Scientist: The target is a MarR family transcriptional regulator from Alphaproteobacteria, or possibly one domain of it.

Target sequence: MQDGNRLSREVGRAARHFTRTLQIRLTQYGVSIGQWSFLRALWLEDGLSQRELSKRVGLTEPTTHSALQKLEDRGLITRRTMTGNNRRLHSFLTEEGKALKPVLEPLTLEVDEVAVRGLEPAQQVALQEALEAVIENLKADEAAAAERGLRVPPTRERE

Starting minibinder: NEALLAKLQARKVSLVNQMLRALKKIRHLKEKYGANDGELAAMYDRQTQRAKDFYNAKIARVDQQKAAVRAQ

Here is the predicted structure of the unmutated complex.
């Protein structure tokens, strides 16, 4: 058991349970959490290269390639080269991939509703405000570290 | 009412899969017949939108039914 009294440990446990709860719902549509992460990135910005997608999702390039191949095999994306991008493939949503956005994006709201069940509305607001402040403090510390020349690893984007 | 919600969710998944299959068929037809015919390509684009509207309406009704069951 991790040290359950530390804030960072409990936030990490909550984050993993949010992901697991989303994954259970995604599985009903035959979508893995990794595939969902790439679809989400493309719904925000279509036409990204494999390297750009790997960086945004925080997965290795071989893992990214495998996930993109599965999405393409399922007809949710196509991949093609673009003028001026030597031999790099860029991923584009098909109409099928676009049609999944209104089906899959609301699942995060369902997960949020489950997560806060039993909390009073004031508790929900307070929790959200506290987490925003924590994130802001950690982002400020990261920026200060970068200004001092410390190495800053890339951050995986999430909704 | 868990059994009824499960049946409604299964219907929603089925409708989504039907929509994806329909959209895939239209996309392949557009690629095959609409590549050099802008008027035909536009026809397939309209068919795509009609398919989306058709299935989204059915999915919305299932979501409404699920919401009504949960309110009971």
């Amino acid at each position: 058991m991790q040290d359950g009294n530390r804030l960072s440990r409990e936030v990490g446990r909550a984050a993993r349970h949010f992901t697991r709860t989303l994954q259970i719902r995604l599985t009903q549509y035959g979508v893995s959490i990794g595939q969902w992460s790439f679809l989400r990135a493309l719904w925000l910005e279509d036409g990204l290269s494999q390297r750009e997608l790997s960086k945004r999702v925080g997965l290795t390039e071989p893992t990214t390639h495998s996930a993109l191949q599965k999405l393409e095999d399922r007809g949710l994306i196509t991949r093609r080269t673009m003028t001026g991008n030597n031999r790099r493939l860029h991923s584009f949503l098909t109409e099928e991939g676009k049609a999944l956005k209104p089906v899959l994006e609301p699942l995060t709201l369902e997960v949020d509703e489950v997560a806060v069940r039993g909390l009073e509305p004031a508790q929900q607001v307070a929790l959200q405000e506290a987490l925003e402040a924590v994130i802001e403090n950690l982002k400020a510390d990261e920026a200060a570290a970068a200004e001092r020349g410390l190495r800053v690893p890339p951050t995986r984007e999430r909704e | 009412n868990e059994a009824l919600l499960a049946k409604l969710q299964a219907r929603k998944v089925s409708l989504v899969n039907q929509m994806l299959r329909a959209l895939k068929k239209i996309r392949h037809l557009k690629e095959k017949y609409g590549a050099n015919d802008g008027e035909l390509a536009a026809m397939y684009d309209r068919q795509t939108q009609r398919a989306k509207d058709f299935y989204n309406a059915k999915i919305a009704r299932v979501d409404q039914q699920k919401a009504a069951v949960r309110a009971q």

Colleague: Every structure and outcome here is a computed prediction, and none rests on a binding measurement.

Scientist: What does L23T do? Leu23, in the binder's first helix, rests against the target's Glu96.

Colleague: The modelled interface deteriorates sharply, and the variant cannot be placed on the target with confidence. Threonine is shorter, more polar and less suited to a helix than leucine, so it probably fails to cover the hydrocarbon stem of Glu96.

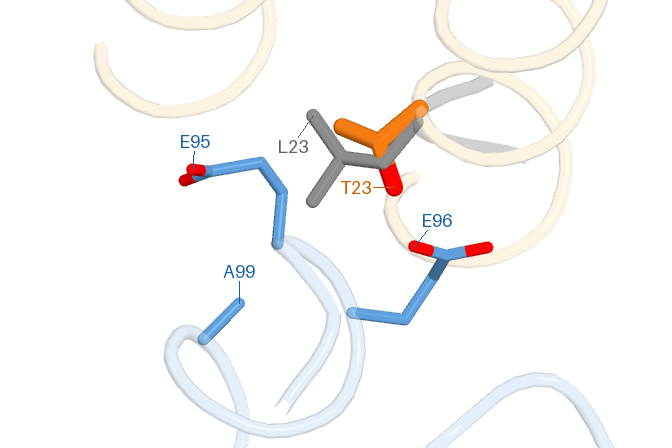
L23T overlaid on the parent's pose near target Glu95, Glu96 and Ala99, with the old side chain gray, the new one orange and target residues blue. These views use one predicted model apiece and draw its polar contacts as dashes; the text goes by what most predictions agree on, which may be fewer bonds.

Scientist: And Q65M? Gln65 lies in the binder's second helix and has no persistent contact with the target.

Colleague: It is predicted to be very damaging, leaving no reliable binding pose. The contacts don't explain why such a distant mutation matters.

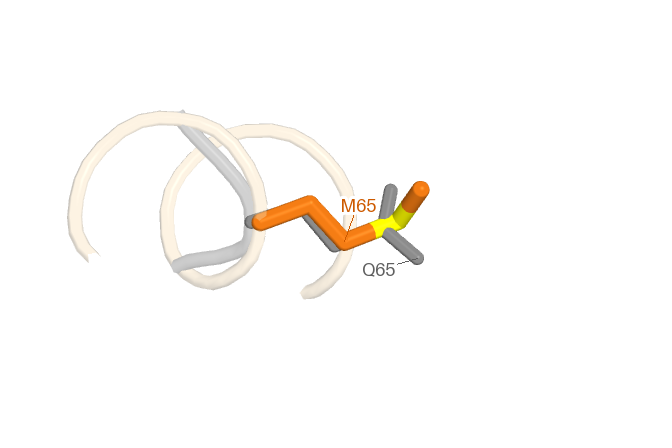
Q65M overlaid on the parent's pose, with no target residue near enough to show.

Scientist: Arg27, in the first helix, lies against Thr94 in a target loop and forms a salt bridge with the target's Glu96. How does R27K fare?

Colleague: It is predicted to bind far worse, and its position on the target becomes uncertain. Lysine keeps the positive charge, so charge alone seems insufficient. Arginine's longer reach and flat guanidinium group may let it pair with Glu96 while also covering Thr94.

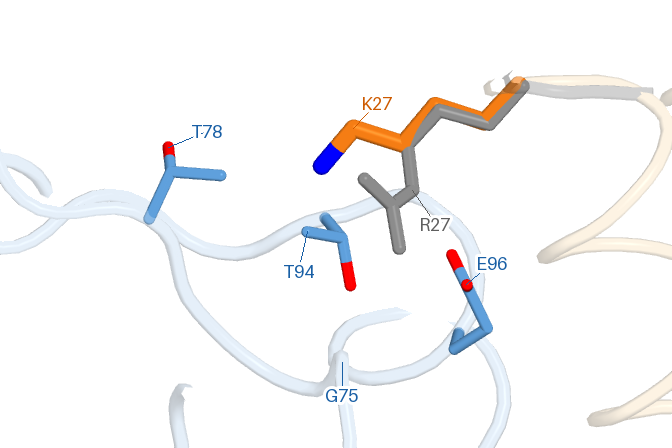
R27K overlaid on the parent's pose beside target Gly75, Thr78, Thr94 and Glu96.

Scientist: What about L20Q? Leu20 points from the first helix onto the target's Glu96 and Leu100.

Colleague: The mutation is computed to be strongly unfavorable, with no dependable pose. Leucine against leucine is a good hydrophobic match, and a polar amide there would likely give up water without finding hydrogen-bond partners to compensate.

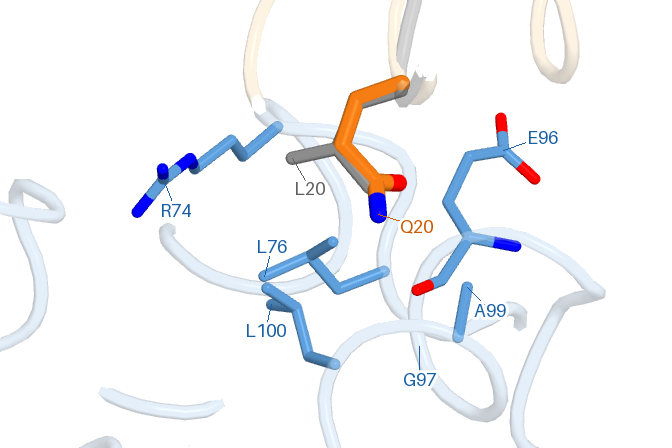
L20Q overlaid on the parent's pose among target Arg74, Leu76, Glu96, Gly97, Ala99 and Leu100.

Scientist: Take K24R/H28K/A51V. In the first helix, Lys24 touches the target's Glu96, while His28 has no stable contact. Neither does Ala51 in the second helix.

Colleague: The modelled interface improves greatly, and this variant becomes the parent sequence. Arg24 stays against Glu96 and adds a hydrogen bond to the backbone of the target's Arg74, while Lys28 and Val51 remain without stable contacts. Arginine's extra reach and hydrogen-bond donors offer a plausible explanation, but the three mutations arrive together, so none can take the credit alone.

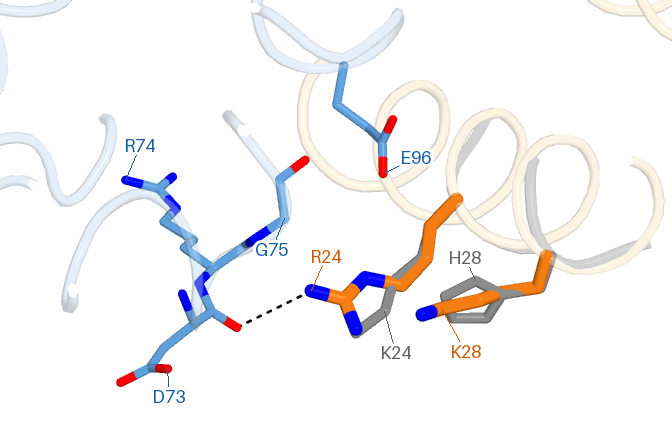
K24R and H28K with target Asp73, Arg74, Gly75 and Glu96.

Scientist: How does Q47M compare with that? Gln47 is in the second helix and doesn't engage the target.

Colleague: It is far inferior by the score. Met47 doesn't engage the target either, so the contacts leave the loss unexplained.

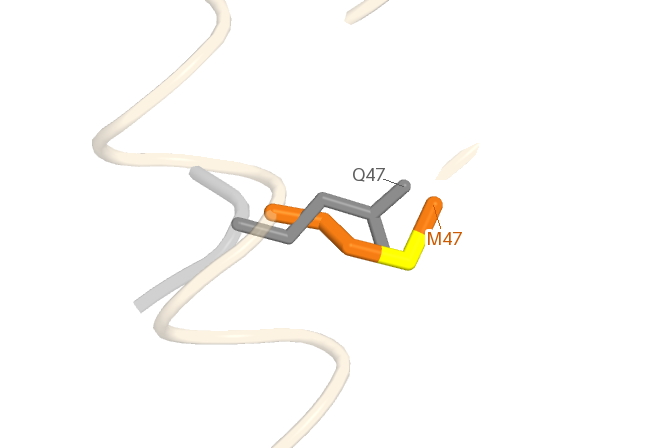
Q47M, with no target residue within drawing range.

Scientist: Consider L4R/R24K/N36Y. Leu4 in the first helix and Asn36 in the binder's loop have no steady contacts, and Arg24 touches the target's Glu96 and bonds to its Arg74 backbone.

Colleague: That combination is predicted to bind much worse. Lys24 loses the hydrogen bond and only grazes Glu96, and Arg4 and Tyr36 gain no contacts. This fits a preference for arginine at position 24, although the other two mutations could contribute to the loss.

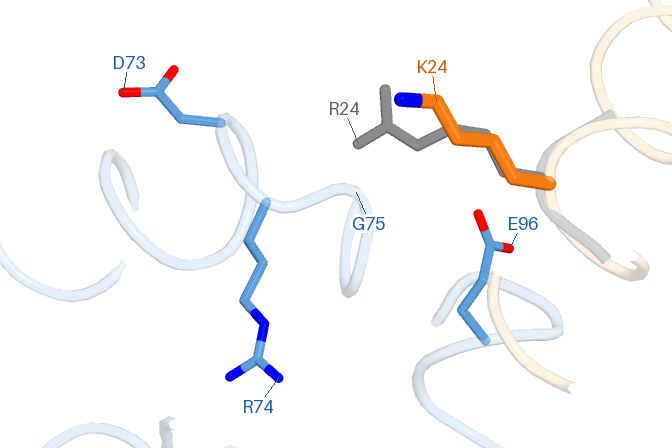
R24K beside target Asp73, Arg74, Gly75 and Glu96.

Scientist: What happens with Q18R? Gln18 is on the first helix, without a lasting target contact.

Colleague: It is predicted to be advantageous and joins the parent sequence. Arg18 makes no lasting contact either, so any benefit is presumably indirect. Arginine suits helices, and its charge might complement the acidic part of the site from a distance, but that is conjecture.

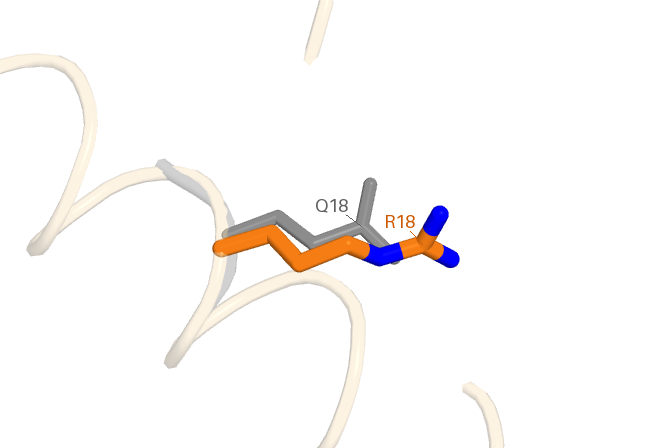
Q18R, with no target residue close enough to appear.

Scientist: Lys12, also in the first helix, just brushes the target's Tyr29. What does K12L give?

Colleague: The variant is inferior by the score. Leu12 brushes Tyr29 just as lightly, so it likely adds exposed hydrophobic surface and removes a charge without gaining useful packing.

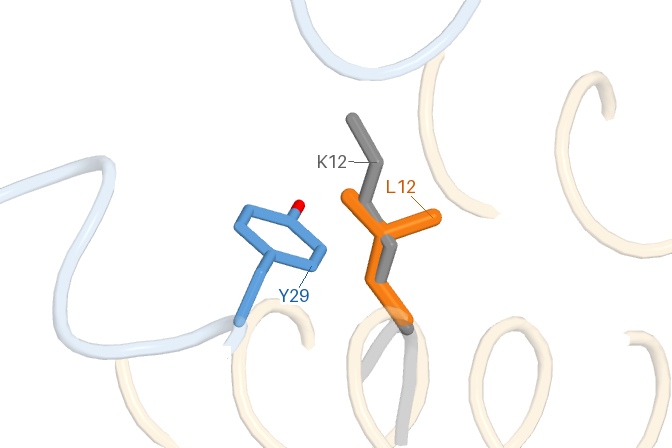
K12L next to target Tyr29.

Scientist: And R27Q, replacing the arginine that contacts the target's Thr94 and pairs with its Glu96?

Colleague: The modelled interface deteriorates severely, and no trustworthy pose emerges. Glutamine can donate hydrogen bonds, but it is shorter and neutral and cannot form the salt bridge. Taken with the lysine result, this suggests the position needs both arginine's charge and its shape.

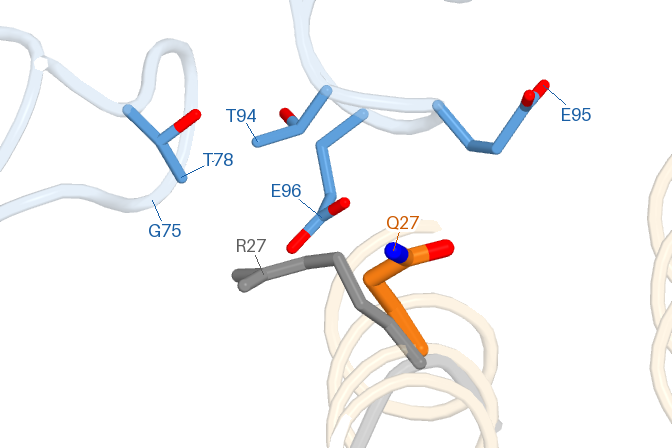
R27Q overlaid on the parent's pose near target Gly75, Thr78, Thr94, Glu95 and Glu96.

Scientist: Tyr44 sits in the second helix with no regular target contact. How does Y44F do?

Colleague: It is computed to be favorable, so the parent sequence now carries Phe44. The new residue also stays off the target. Dropping the hydroxyl might help the binder's helices pack together, though the interface contacts offer no explanation.

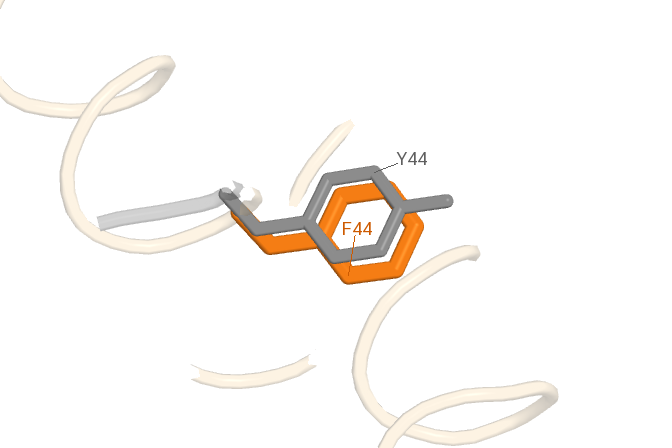
Y44F, with no target residue near enough to draw.

Scientist: What about A35P/V51A/A57G? Ala35 is in the binder's loop, Val51 and Ala57 are in its second helix, and none holds a contact with the target.

Colleague: The set is predicted to be tolerated, with essentially no change, and the parent sequence is kept. The new residues make no stable contacts. Arg24 regains its hydrogen bond to the target's Arg74 backbone, which the current parent's model lacks, so that bond seems to come and go. Val51 appears dispensable, unless the other mutations mask its loss.

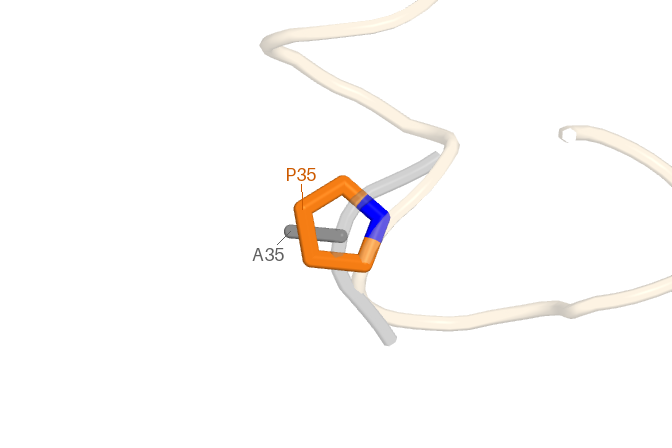
A35P, with no target residue in range.

Scientist: Val16, in the first helix, nestles against the target's Tyr29 and Val103. What is the effect of V16I?

Colleague: It is predicted to bind far worse. Ile16 touches the same two residues, but the binder's Val13 loses contact with the target's Gln28, and Arg27 no longer packs against Glu96. The space may already be full, so that one extra carbon nudges the helix and loosens contacts on both sides.

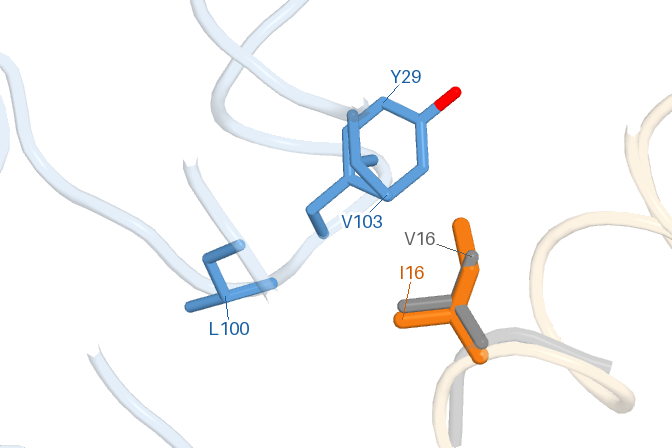
V16I with target Tyr29, Leu100 and Val103.

Scientist: Take K12L/L23I/K52Q. Lys12 skims the target's Tyr29 and Leu23 rests on its Glu96. Lys52, in the second helix, lies along the target's Glu95 and forms a salt bridge with it.

Colleague: Together they are computed to be unfavorable. Leu12 still only skims Tyr29, Ile23 touches both Glu95 and Glu96, and Gln52 trades the salt bridge for contact with the target's Ala99. K12L is unfavorable by itself, so the loss can't be pinned on the other two. The variant does keep a pose, which hints that isoleucine suits position 23 better than threonine does.

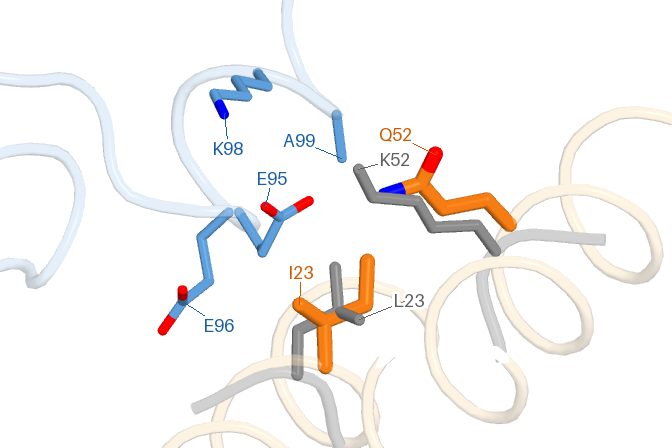
L23I and K52Q beside target Glu95, Glu96, Lys98 and Ala99.

Scientist: What does K52L do alone, given Lys52's packing and salt bridge with the target's Glu95?

Colleague: The modelled interface comes out about level with that of the parent sequence, which stays. Leu52 makes only glancing contact with the target's Glu95 and Ala99, and Arg27 stops packing against Glu96. The salt bridge at position 52 therefore seems to add little, perhaps because water competes for it.

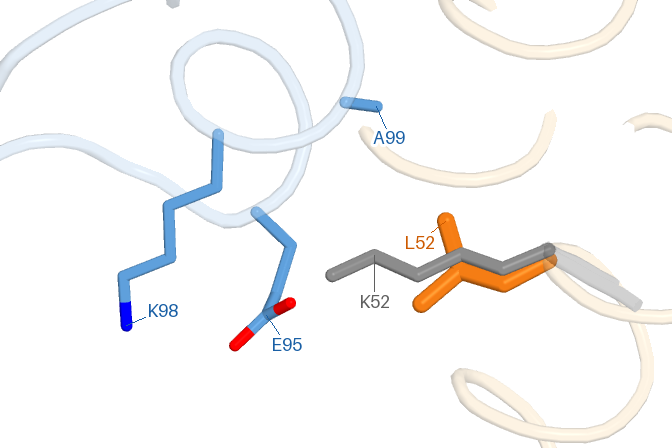
K52L near target Glu95, Lys98 and Ala99.

Scientist: And K52R, at that same partner of the target's Glu95?

Colleague: It is predicted to be tolerated but brings no gain, so Lys52 remains. Arg52 keeps the salt bridge without lysine's close packing. Lysine, leucine and arginine all perform similarly, which points to a permissive position.

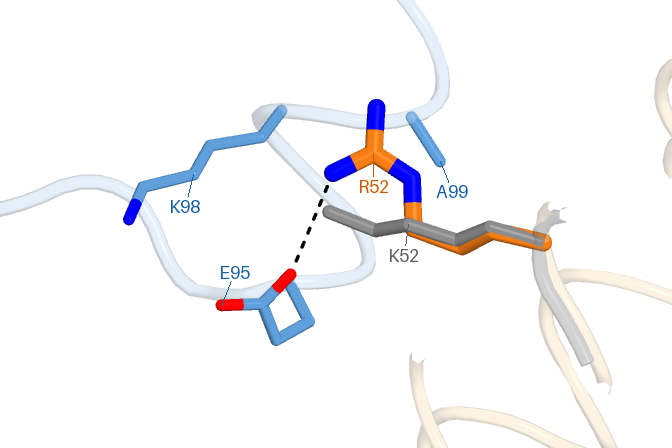
K52R near target Glu95, Lys98 and Ala99.

Scientist: How does L23N fare, replacing the leucine against the target's Glu96?

Colleague: It is predicted to be highly damaging, and the binder finds no convincing placement. Like threonine, asparagine is small, polar and a relatively poor helix former. Although the neighbor is a glutamate, this position appears to need hydrophobic bulk, whether to cover that side chain's stem or to support the binder's own fold.

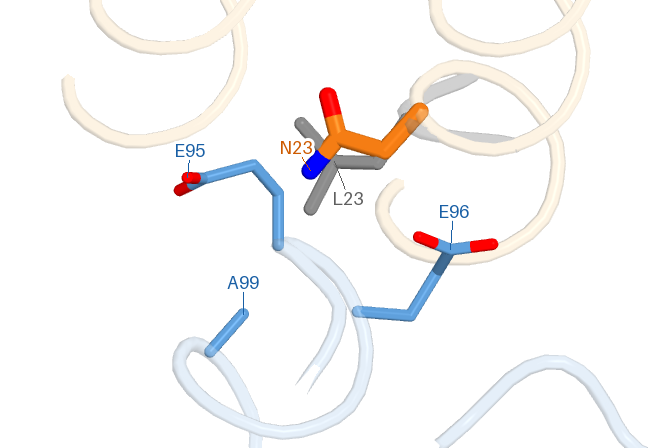
L23N overlaid on the parent's pose near target Glu95, Glu96 and Ala99.

Scientist: What about V16L/R24H/R27S, all in the first helix? Val16 contacts the target's Tyr29 and Val103, and Arg24 its Glu96. Arg27 lies against Thr94 and Glu96, with a salt bridge to the latter.

Colleague: The variant is predicted to bind much worse and has no well-defined pose, so it is not kept. Leucine may crowd position 16, histidine lacks arginine's reach, and serine cannot make the salt bridge. Losing Arg27 could be enough, judging by its single mutations, but the effects can't be separated.

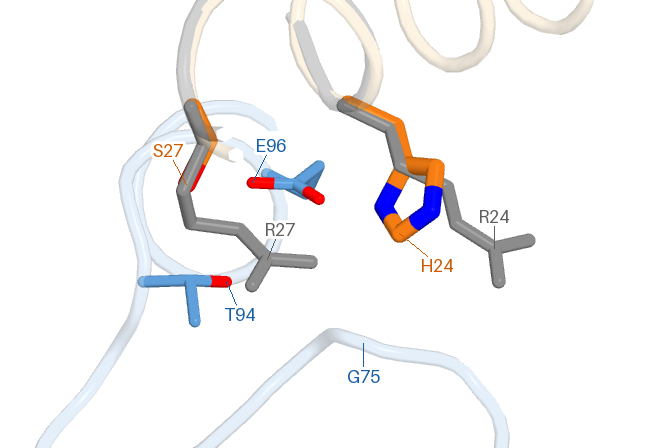
R27S and R24H overlaid on the parent's pose beside target Gly75, Thr94 and Glu96.

Scientist: Which design is best overall?

Colleague: The one carrying Q18R/K24R/H28K/Y44F/A51V. It is far superior to the starting design by the score, and its interface is predicted with confidence.

Final sequence: NEALLAKLQARKVSLVNRMLRALRKIRKLKEKYGANDGELAAMFDRQTQRVKDFYNAKIARVDQQKAAVRAQ

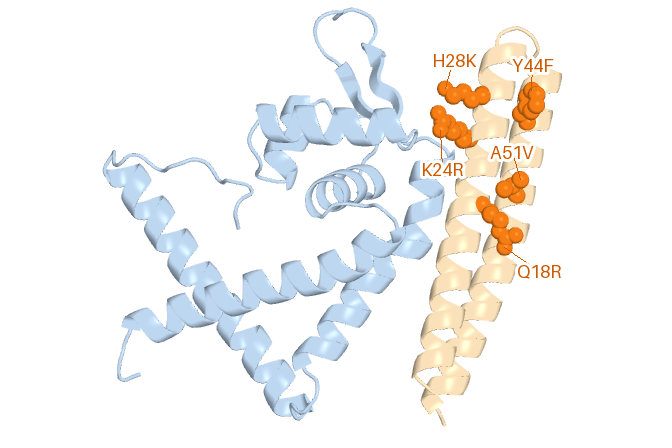
The whole final complex, with the target pale blue, the binder pale orange and side chains that differ from the start as orange spheres.

Scientist: So what does this target want from a binder?

Colleague: The predictions favor one helix laid across a hydrophobic patch and an adjoining acidic one. The binder's Gln9 hydrogen-bonds to the target's Gln28 and Tyr29, Val13 covers the same pair, and Met19 meets the target's Ala99, though none of those three is varied here. Position 16 favors a compact valine against Tyr29 and Val103, and positions 20 and 23 favor hydrophobic side chains, leucines in this design, against Leu100 and Glu96.

At the acidic end, the predictions favor arginine at position 27, paired with the target's Glu96, and probably at 24 too. The second helix meets the target's Glu95 through Thr48, which is untested, and Lys52, which accepts leucine or arginine. Away from the interface, Arg18 and Phe44 are favored for reasons the contacts don't reveal.

The mutations to avoid are polar residues at 20 or 23, extra bulk at 16, leucine at 12, methionine at 47 or 65, and replacing Arg27, even with lysine.